A methionine at the end of a helix, flanked by a lysine and an aspartate, marked the binding site on the target, a dinitrogenase iron-molybdenum cofactor biosynthesis domain-containing protein from Campylobacterota.

Target sequence: MKVAIPVKMNKKDSAISPLFGHAKWFAFIENGNITIKQNPHDGGVQVVEWLLDEGIDVVITQHIGLKPFTLLQKMDVDVYYPGDSRITIDEAMQCFNQNRCEKITFDSIEKFARHKH

Starting minibinder, 68 residues: MTIQERIMNSLVARTRAAQAAGDKVEADILIDQFASHIRYTAKNFKDEENQAAVKKHFRILVELLDAQ

Structure prediction before any mutation:
Amino acid sequence: MKVAIPVKMNKKDSAISPLFGHAKWFAFIENGNITIKQNPHDGGVQVVEWLLDEGIDVVITQHIGLKPFTLLQKMDVDVYYPGDSRITIDEAMQCFNQNRCEKITFDSIEKFARHKH
Amino acid sequence: MTIQERIMNSLVARTRAAQAAGDKVEADILIDQFASHIRYTAKNFKDEENQAAVKKHFRILVELLDAQ
């Protein structure tokens, strides 16, 4: 299982980013290993294509638009919300591993879009 | 052309036909099958030809969703 998380800095103890498509960095977690890569894109759809190429199974994010969410769901990638607090990569992973994150669904996605308008 | 790409091309053609006929239910079913096959190919067929087909068909999937 490989997890992707948008993050603020190129540091293993980074806070997670409130952005998805425009996040500067993504953390990839697999078998307890954290690898951080610079996001080469500027948009949620292009980020999803990149994450598919990286072979991810799960996304943990505070916000995500409907279109990137729809694509992740079509690709059998689950999306989890770790709460709206400022938390680190390890705290987000602990939240997920303890089943404390909310799974985002088509019924709930509007709560997690960055803009309501 | 690989077997996986032939399957994906068939799903695209069937989806476009369902959309042109106004059959939204059938189009939705076919889009789900298409997306599932893109993911299956991406995970199970790592050769250059199939991976190129995955990238091409991901972009087609985006276009089909925009047409809904």

Binder helix 2 met this methionine, Met75, through Ile38 and Arg39, while helix 3 laid Phe58, Leu61, Val62 and Leu65 against target Leu71. Each step mutated the parent, meaning the best design up to that point. All structures and effects came from computation rather than experiment.

In step 1, Arg39Lys had lower predicted affinity than the parent. The arginine had hydrogen-bonded to the backbone of target Ile56 and Met75 and formed a salt bridge with Asp57. Lysine still touched Met75 but paired with target Asp76 and lost the backbone bonds. Its single amino group apparently could not replace the branched guanidinium, which donates hydrogen bonds in several directions.

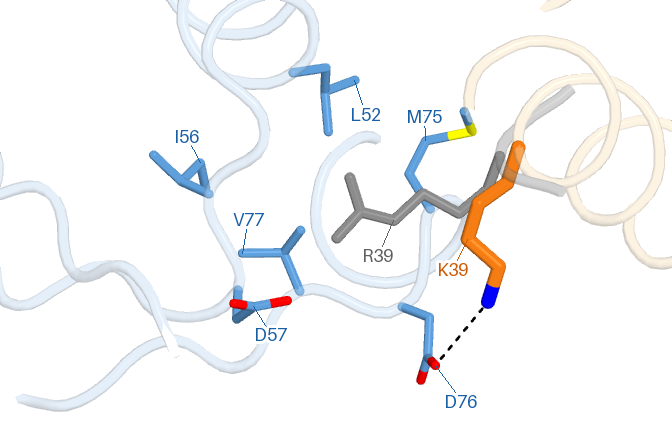
Arg39Lys, with the old side chain gray, the new one orange, and target residues including Ile56, Asp57, Met75 and Asp76 blue. The close-ups each come from a single predicted structure, whose polar contacts are dashed; the description keeps to bonds found in a majority of the models.

With Ile38Val + Arg39Ile in step 2, predicted binding deteriorated sharply. Both original residues had rested on target Met75, and the variant could not be placed reliably. Isoleucine cannot supply arginine's polar bonds, a likely cause, although shortening residue 38 may have contributed.

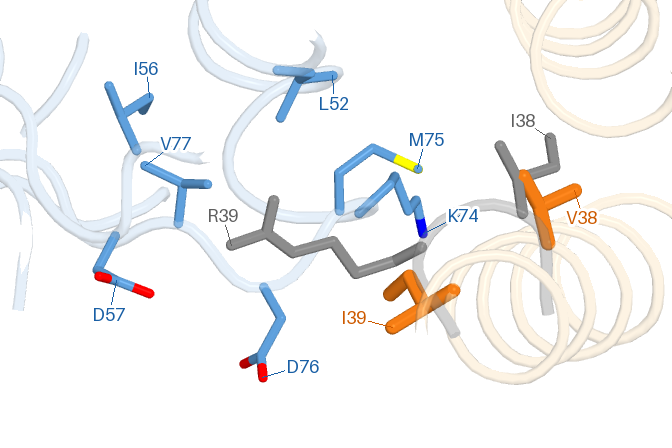
Ile38Val + Arg39Ile near target Leu52, Asp57 and Met75.

Step 3 assessed Arg39Val + Leu65Ile, which was predicted to bind far less strongly than the parent. No dependable complex emerged. The mutation beside target Leu71 conserved hydrophobic character, so suspicion fell mainly on the missing arginine.

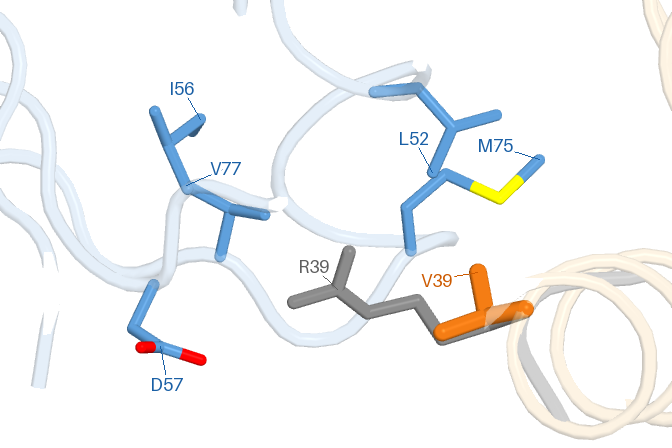
Arg39Val, overlaid on the parent's pose, near target Ile56, Asp57 and Met75.

In step 4, Glu26Leu + Leu65Val seemed to enhance modelled affinity, and both were carried forward. Residue 26 made no lasting target contact in either form, while residue 65 shifted from target Leu71 to Lys74. Binder Ala35 gained contact with target Met75, and Ser36 and Arg39 gained hydrogen bonds to target Asp76, although Ile38 lost its packing on Met75 and Phe58 its packing on Leu71. The interface may have settled differently, but neither mutation could be credited alone.

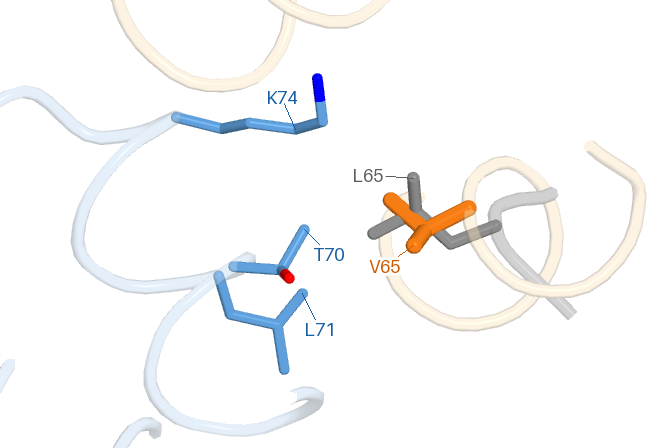
Leu65Val beside target Thr70, Leu71 and Lys74.

Once the binder acquired Asp28Gly + Ala35Lys in step 5, the complex was expected to be far less stable, and its geometry became uncertain. Asp28 had paired with target Lys74, and Ala35 had sat against Lys74 and Met75. Removing the acid while introducing a long, positive side chain plausibly caused both repulsion and crowding.

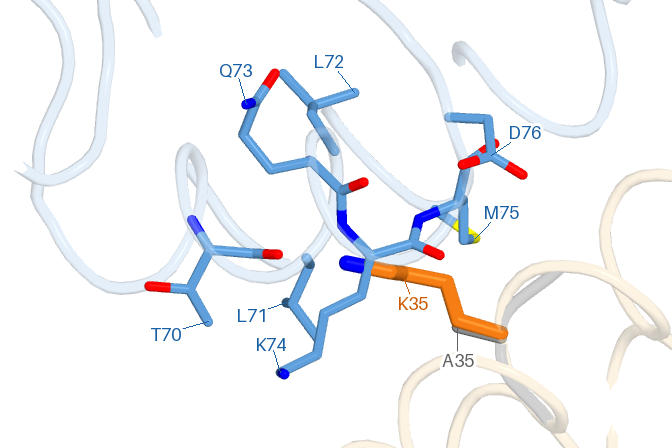
Ala35Lys, overlaid on the parent's pose, near target Leu71, Lys74 and Met75.

The step 6 variant, Asp32Ser + Arg59Asn, had higher predicted affinity and became the parent. Ser32 replaced a salt bridge to target Lys74 with a hydrogen bond, Asn59 only grazed the arginine's former partner, target Glu49, and Val65 lost contact with Lys74. Exposed salt bridges often contribute little because water competes for them, but the contacts did not explain the gain.

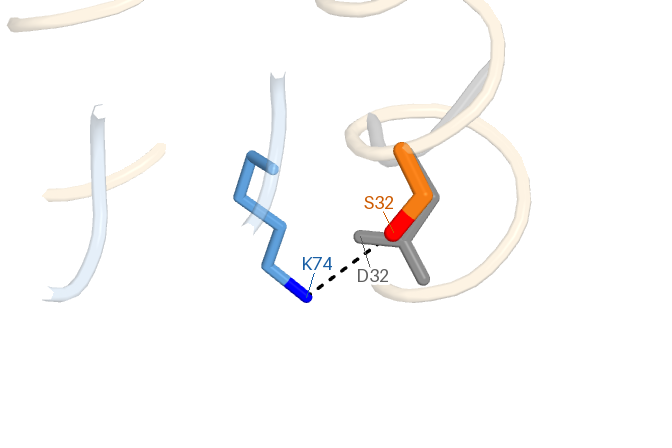
Asp32Ser beside target Lys74.

With Ala35Met + Arg39Gln in step 7, computed binding deteriorated greatly, leaving no convincing arrangement of the partners. The parent's Arg39 lay against target Leu52, Met75 and Val77, bonded to the backbone of Ile56, Met75 and Asp76, and paired with Asp57. Shorter, neutral glutamine probably could not sustain this network, and methionine may have crowded the target helix.

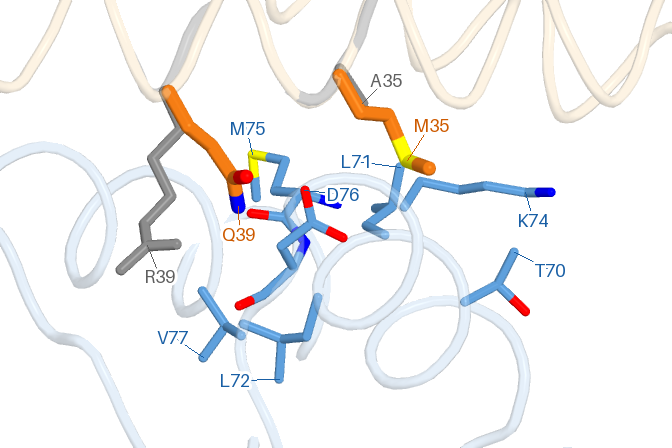
Ala35Met + Arg39Gln, overlaid on the parent's pose, near target Lys74, Met75 and Asp76.

Step 8 tested Arg39Asp + Lys43Arg, which was modelled as binding much more weakly, with no reliable placement. Both original residues had formed salt bridges with target Asp57. Arg43 preserved one positive charge, but Asp39 presumably brought a repelling carboxylate toward that acid.

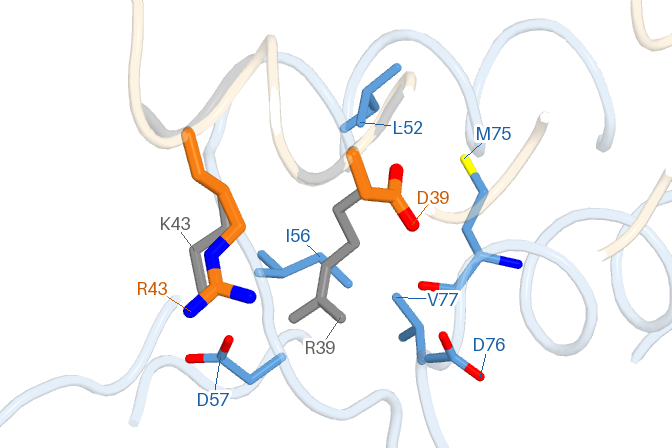
Arg39Asp + Lys43Arg, overlaid on the parent's pose, near target Asp57 and Asp76.

In step 9, Ala35Gly appeared to enhance predicted affinity and was retained. Alanine had pressed against target Lys74 and Met75, whereas glycine hardly reached them. Binder Ser36 gained a backbone-to-backbone hydrogen bond with Lys74, and Val54 and Phe58 gained packing on target Leu52. Glycine usually costs helix stability, but here removing a methyl group probably allowed a closer fit.

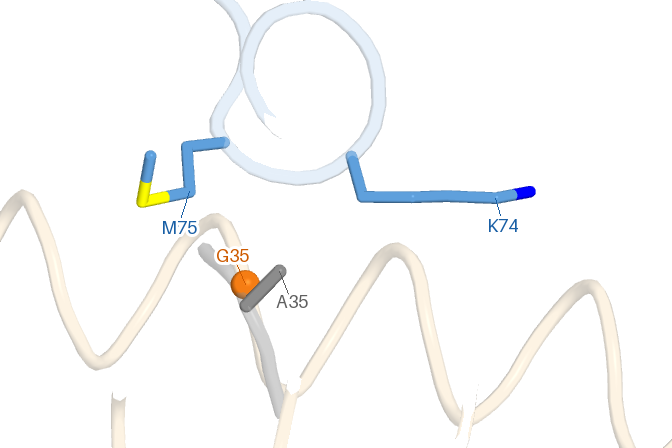
Ala35Gly opposite target Lys74 and Met75.

Given Ser32Asn + Thr41Val in step 10, the complex was expected to be about as stable as before, and the parent was kept. Asn32 preserved the hydrogen bond to target Lys74 and added packing without evident benefit. Residue 41 had no consistent target contact either way.

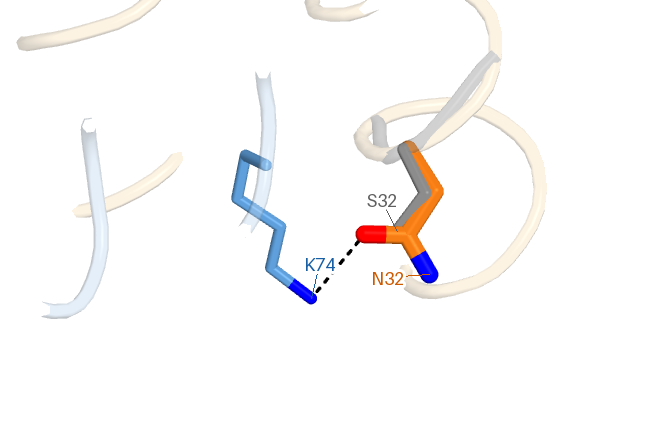
Ser32Asn beside target Lys74.

In step 11, Gly35Ala + Arg39Ala had far lower predicted affinity than the parent. Ala35 regained its contacts with target Lys74 and Met75, but Ala39 kept only Met75 from the arginine's network, and binder Val54 and Phe58 withdrew from target Leu52. Reversing step 9 probably compounded the loss of the arginine.

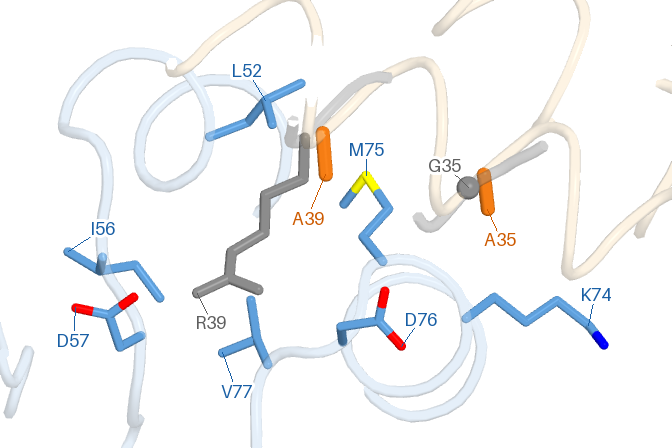
Gly35Ala + Arg39Ala near target Leu52, Asp57, Lys74 and Met75.

With Phe58Leu in step 12, modelled binding deteriorated severely. The ring had spanned target Val45, Val48, Glu49, Leu52 and Met75, whereas leucine reached only Glu49 and Met75. Binder Arg39 also lost its bond to target Ile56, and Val54 and Val65 lost packing. This single mutation suggested that hydrophobicity was insufficient without the ring's breadth.

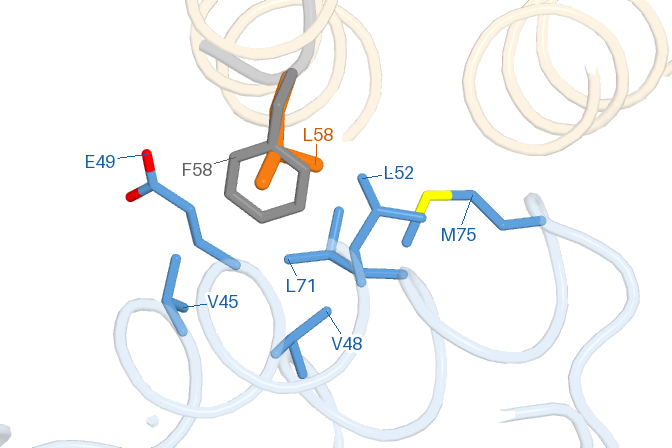
Phe58Leu among target Val45, Val48, Glu49, Leu52 and Met75.

Step 13 examined Gly35Ser + Arg39Glu, which was predicted to bind far less strongly and yielded no trustworthy complex. Glutamate reversed the charge facing target Asp57 and could not donate bonds to backbone carbonyls. Serine may also have hindered the approach to target Lys74 and Met75.

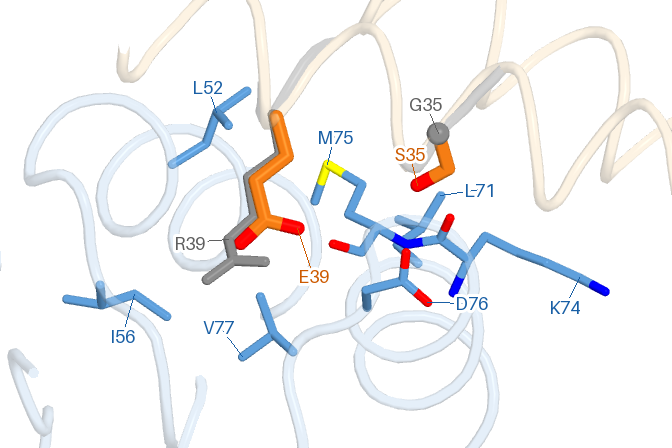
Gly35Ser + Arg39Glu, overlaid on the parent's pose, near target Ile56, Lys74 and Met75.

In step 14, Asn59Tyr + Leu64Val seemed to leave computed affinity intact and was not adopted. Unlike asparagine, Tyr59 lay against target Glu49 and hydrogen-bonded to it, while residue 64 stayed out of steady contact. Binder Lys55 also reached Glu49, but Val65 lost target Leu71, so gains and losses may have cancelled.

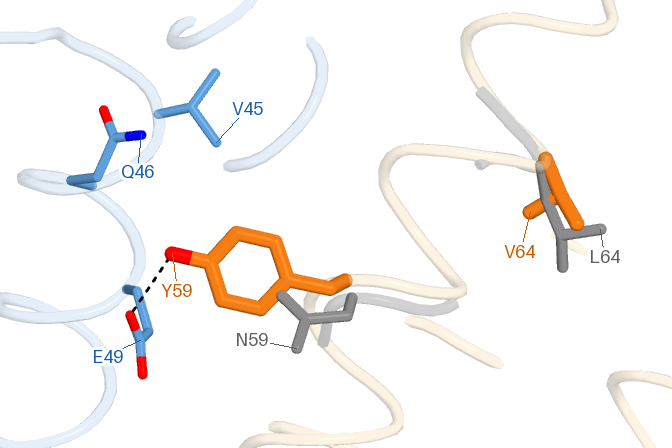
Asn59Tyr + Leu64Val with target Val45, Gln46 and Glu49.

When the binder acquired Ile31Tyr + Ile38Leu in step 15, the complex was predicted to be less stable. Tyr31 still leaned on target Lys74, and Leu38 met target Met75 more fully than isoleucine had. However, binder Asp28 and Ser32 lost their polar bonds to Lys74, and Val54 left target Leu52. The reshaped side chains may have displaced more useful contacts than they supplied.

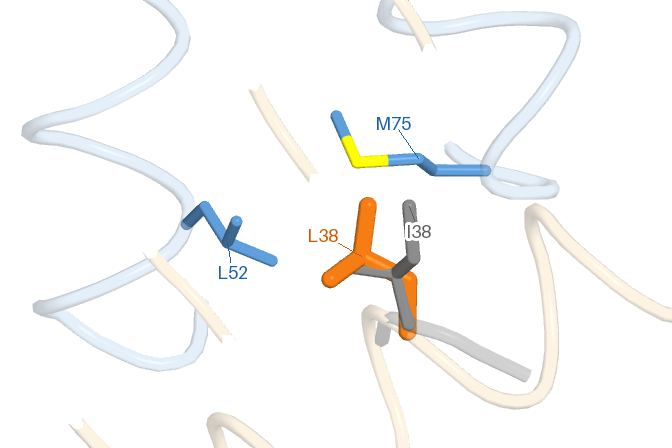
Ile38Leu beside target Leu52 and Met75.

The step 16 variant, Arg39Glu + Leu61Gln, had much lower expected affinity and no well-defined position on the target. Charge reversal again probably disrupted the network around target Asp57, while polar glutamine replaced a leucine that had covered target Leu71 and Met75.

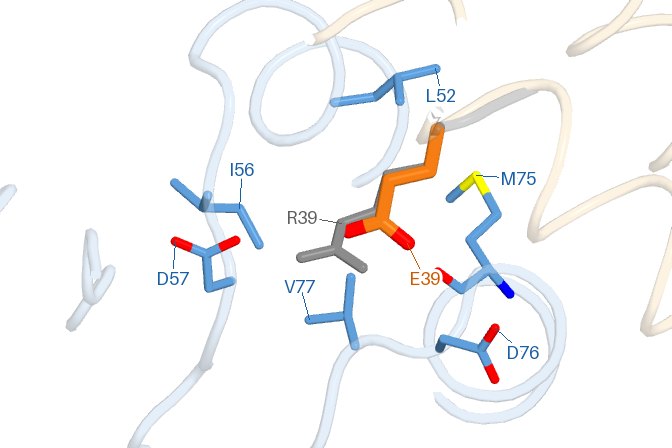
Arg39Glu, overlaid on the parent's pose, near target Ile56, Asp57 and Asp76.

With Arg39Ala + Phe58Met in step 17, predicted binding fell steeply. Ala39 touched only target Met75. Met58 reached target Glu49, Leu71 and Met75 but, like leucine, missed Val45, Val48 and Leu52. Both losses probably mattered.

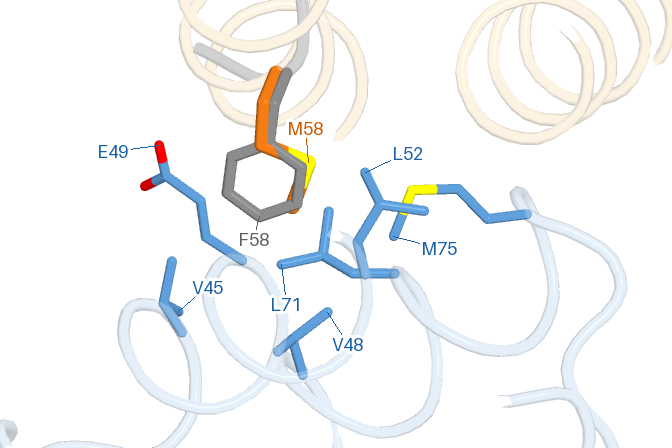
Phe58Met among target Val48, Glu49, Leu52, Leu71 and Met75.

Step 18 assessed Phe34Leu + Glu48Ala, which was computed to bind about as strongly as the parent and was not kept. Neither binder position engaged the target steadily before or after, which probably explained the tolerance.

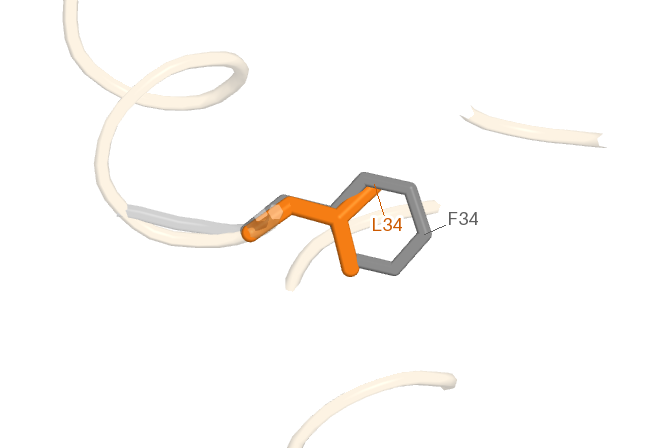
Phe34Leu, with no target residue near enough to be drawn.

In step 19, Asp28Gln + Gly35Met seemed to diminish predicted affinity greatly, and no credible complex was obtained. Glutamine removed the charge that paired with target Lys74, while methionine added bulk opposite Lys74 and Met75. Crowding was consistent with the other variants at position 35, although only glycine and alanine had been compared in isolation.

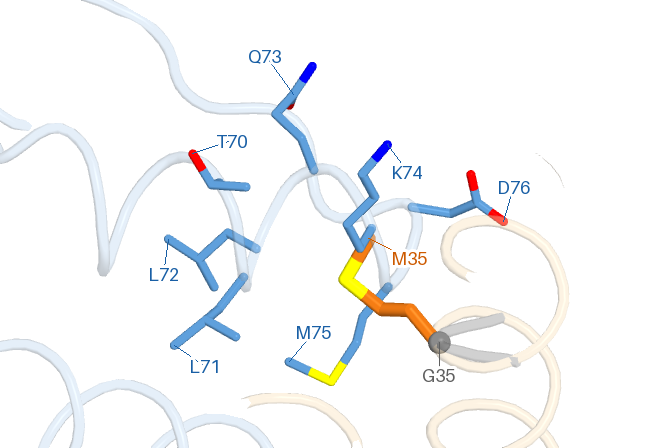
Gly35Met, overlaid on the parent's pose, near target Leu71, Lys74 and Met75.

The best design was therefore that of step 9, carrying Glu26Leu + Asp32Ser + Ala35Gly + Arg59Asn + Leu65Val. Its predicted binding ranked far above that of the starting design, and its interface was modelled with confidence.

Final sequence: MTIQERIMNSLVARTRAAQAAGDKVLADILISQFGSHIRYTAKNFKDEENQAAVKKHFNILVELVDAQ

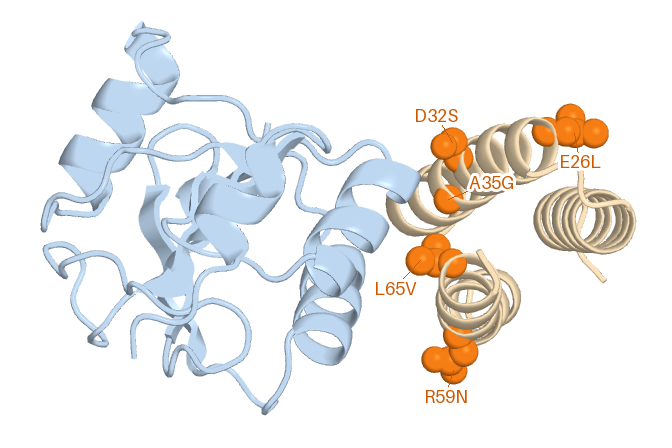
The final complex, with the target pale blue, the binder pale orange and side chains that differ from the start as orange spheres.

The predictions favored a binder with two anchors. Arginine at position 39 joined target Asp57 and the backbone of Ile56, Met75 and Asp76, and phenylalanine at 58 covered the hydrophobic patch of target Val45, Val48, Leu52 and Met75. Glycine was preferred at binder position 35, apparently for close approach. In support, binder Asp28 and a neutral hydrogen-bonding residue at 32 held target Lys74, while aliphatic side chains at binder positions 61, 62 and 65 covered target Leu71. Binder positions 34, 41, 48, 59 and 64 tolerated the mutations tried. The predictions disfavored replacing Arg39, even with lysine, exchanging the Phe58 ring for a smaller side chain, and adding bulk at position 35.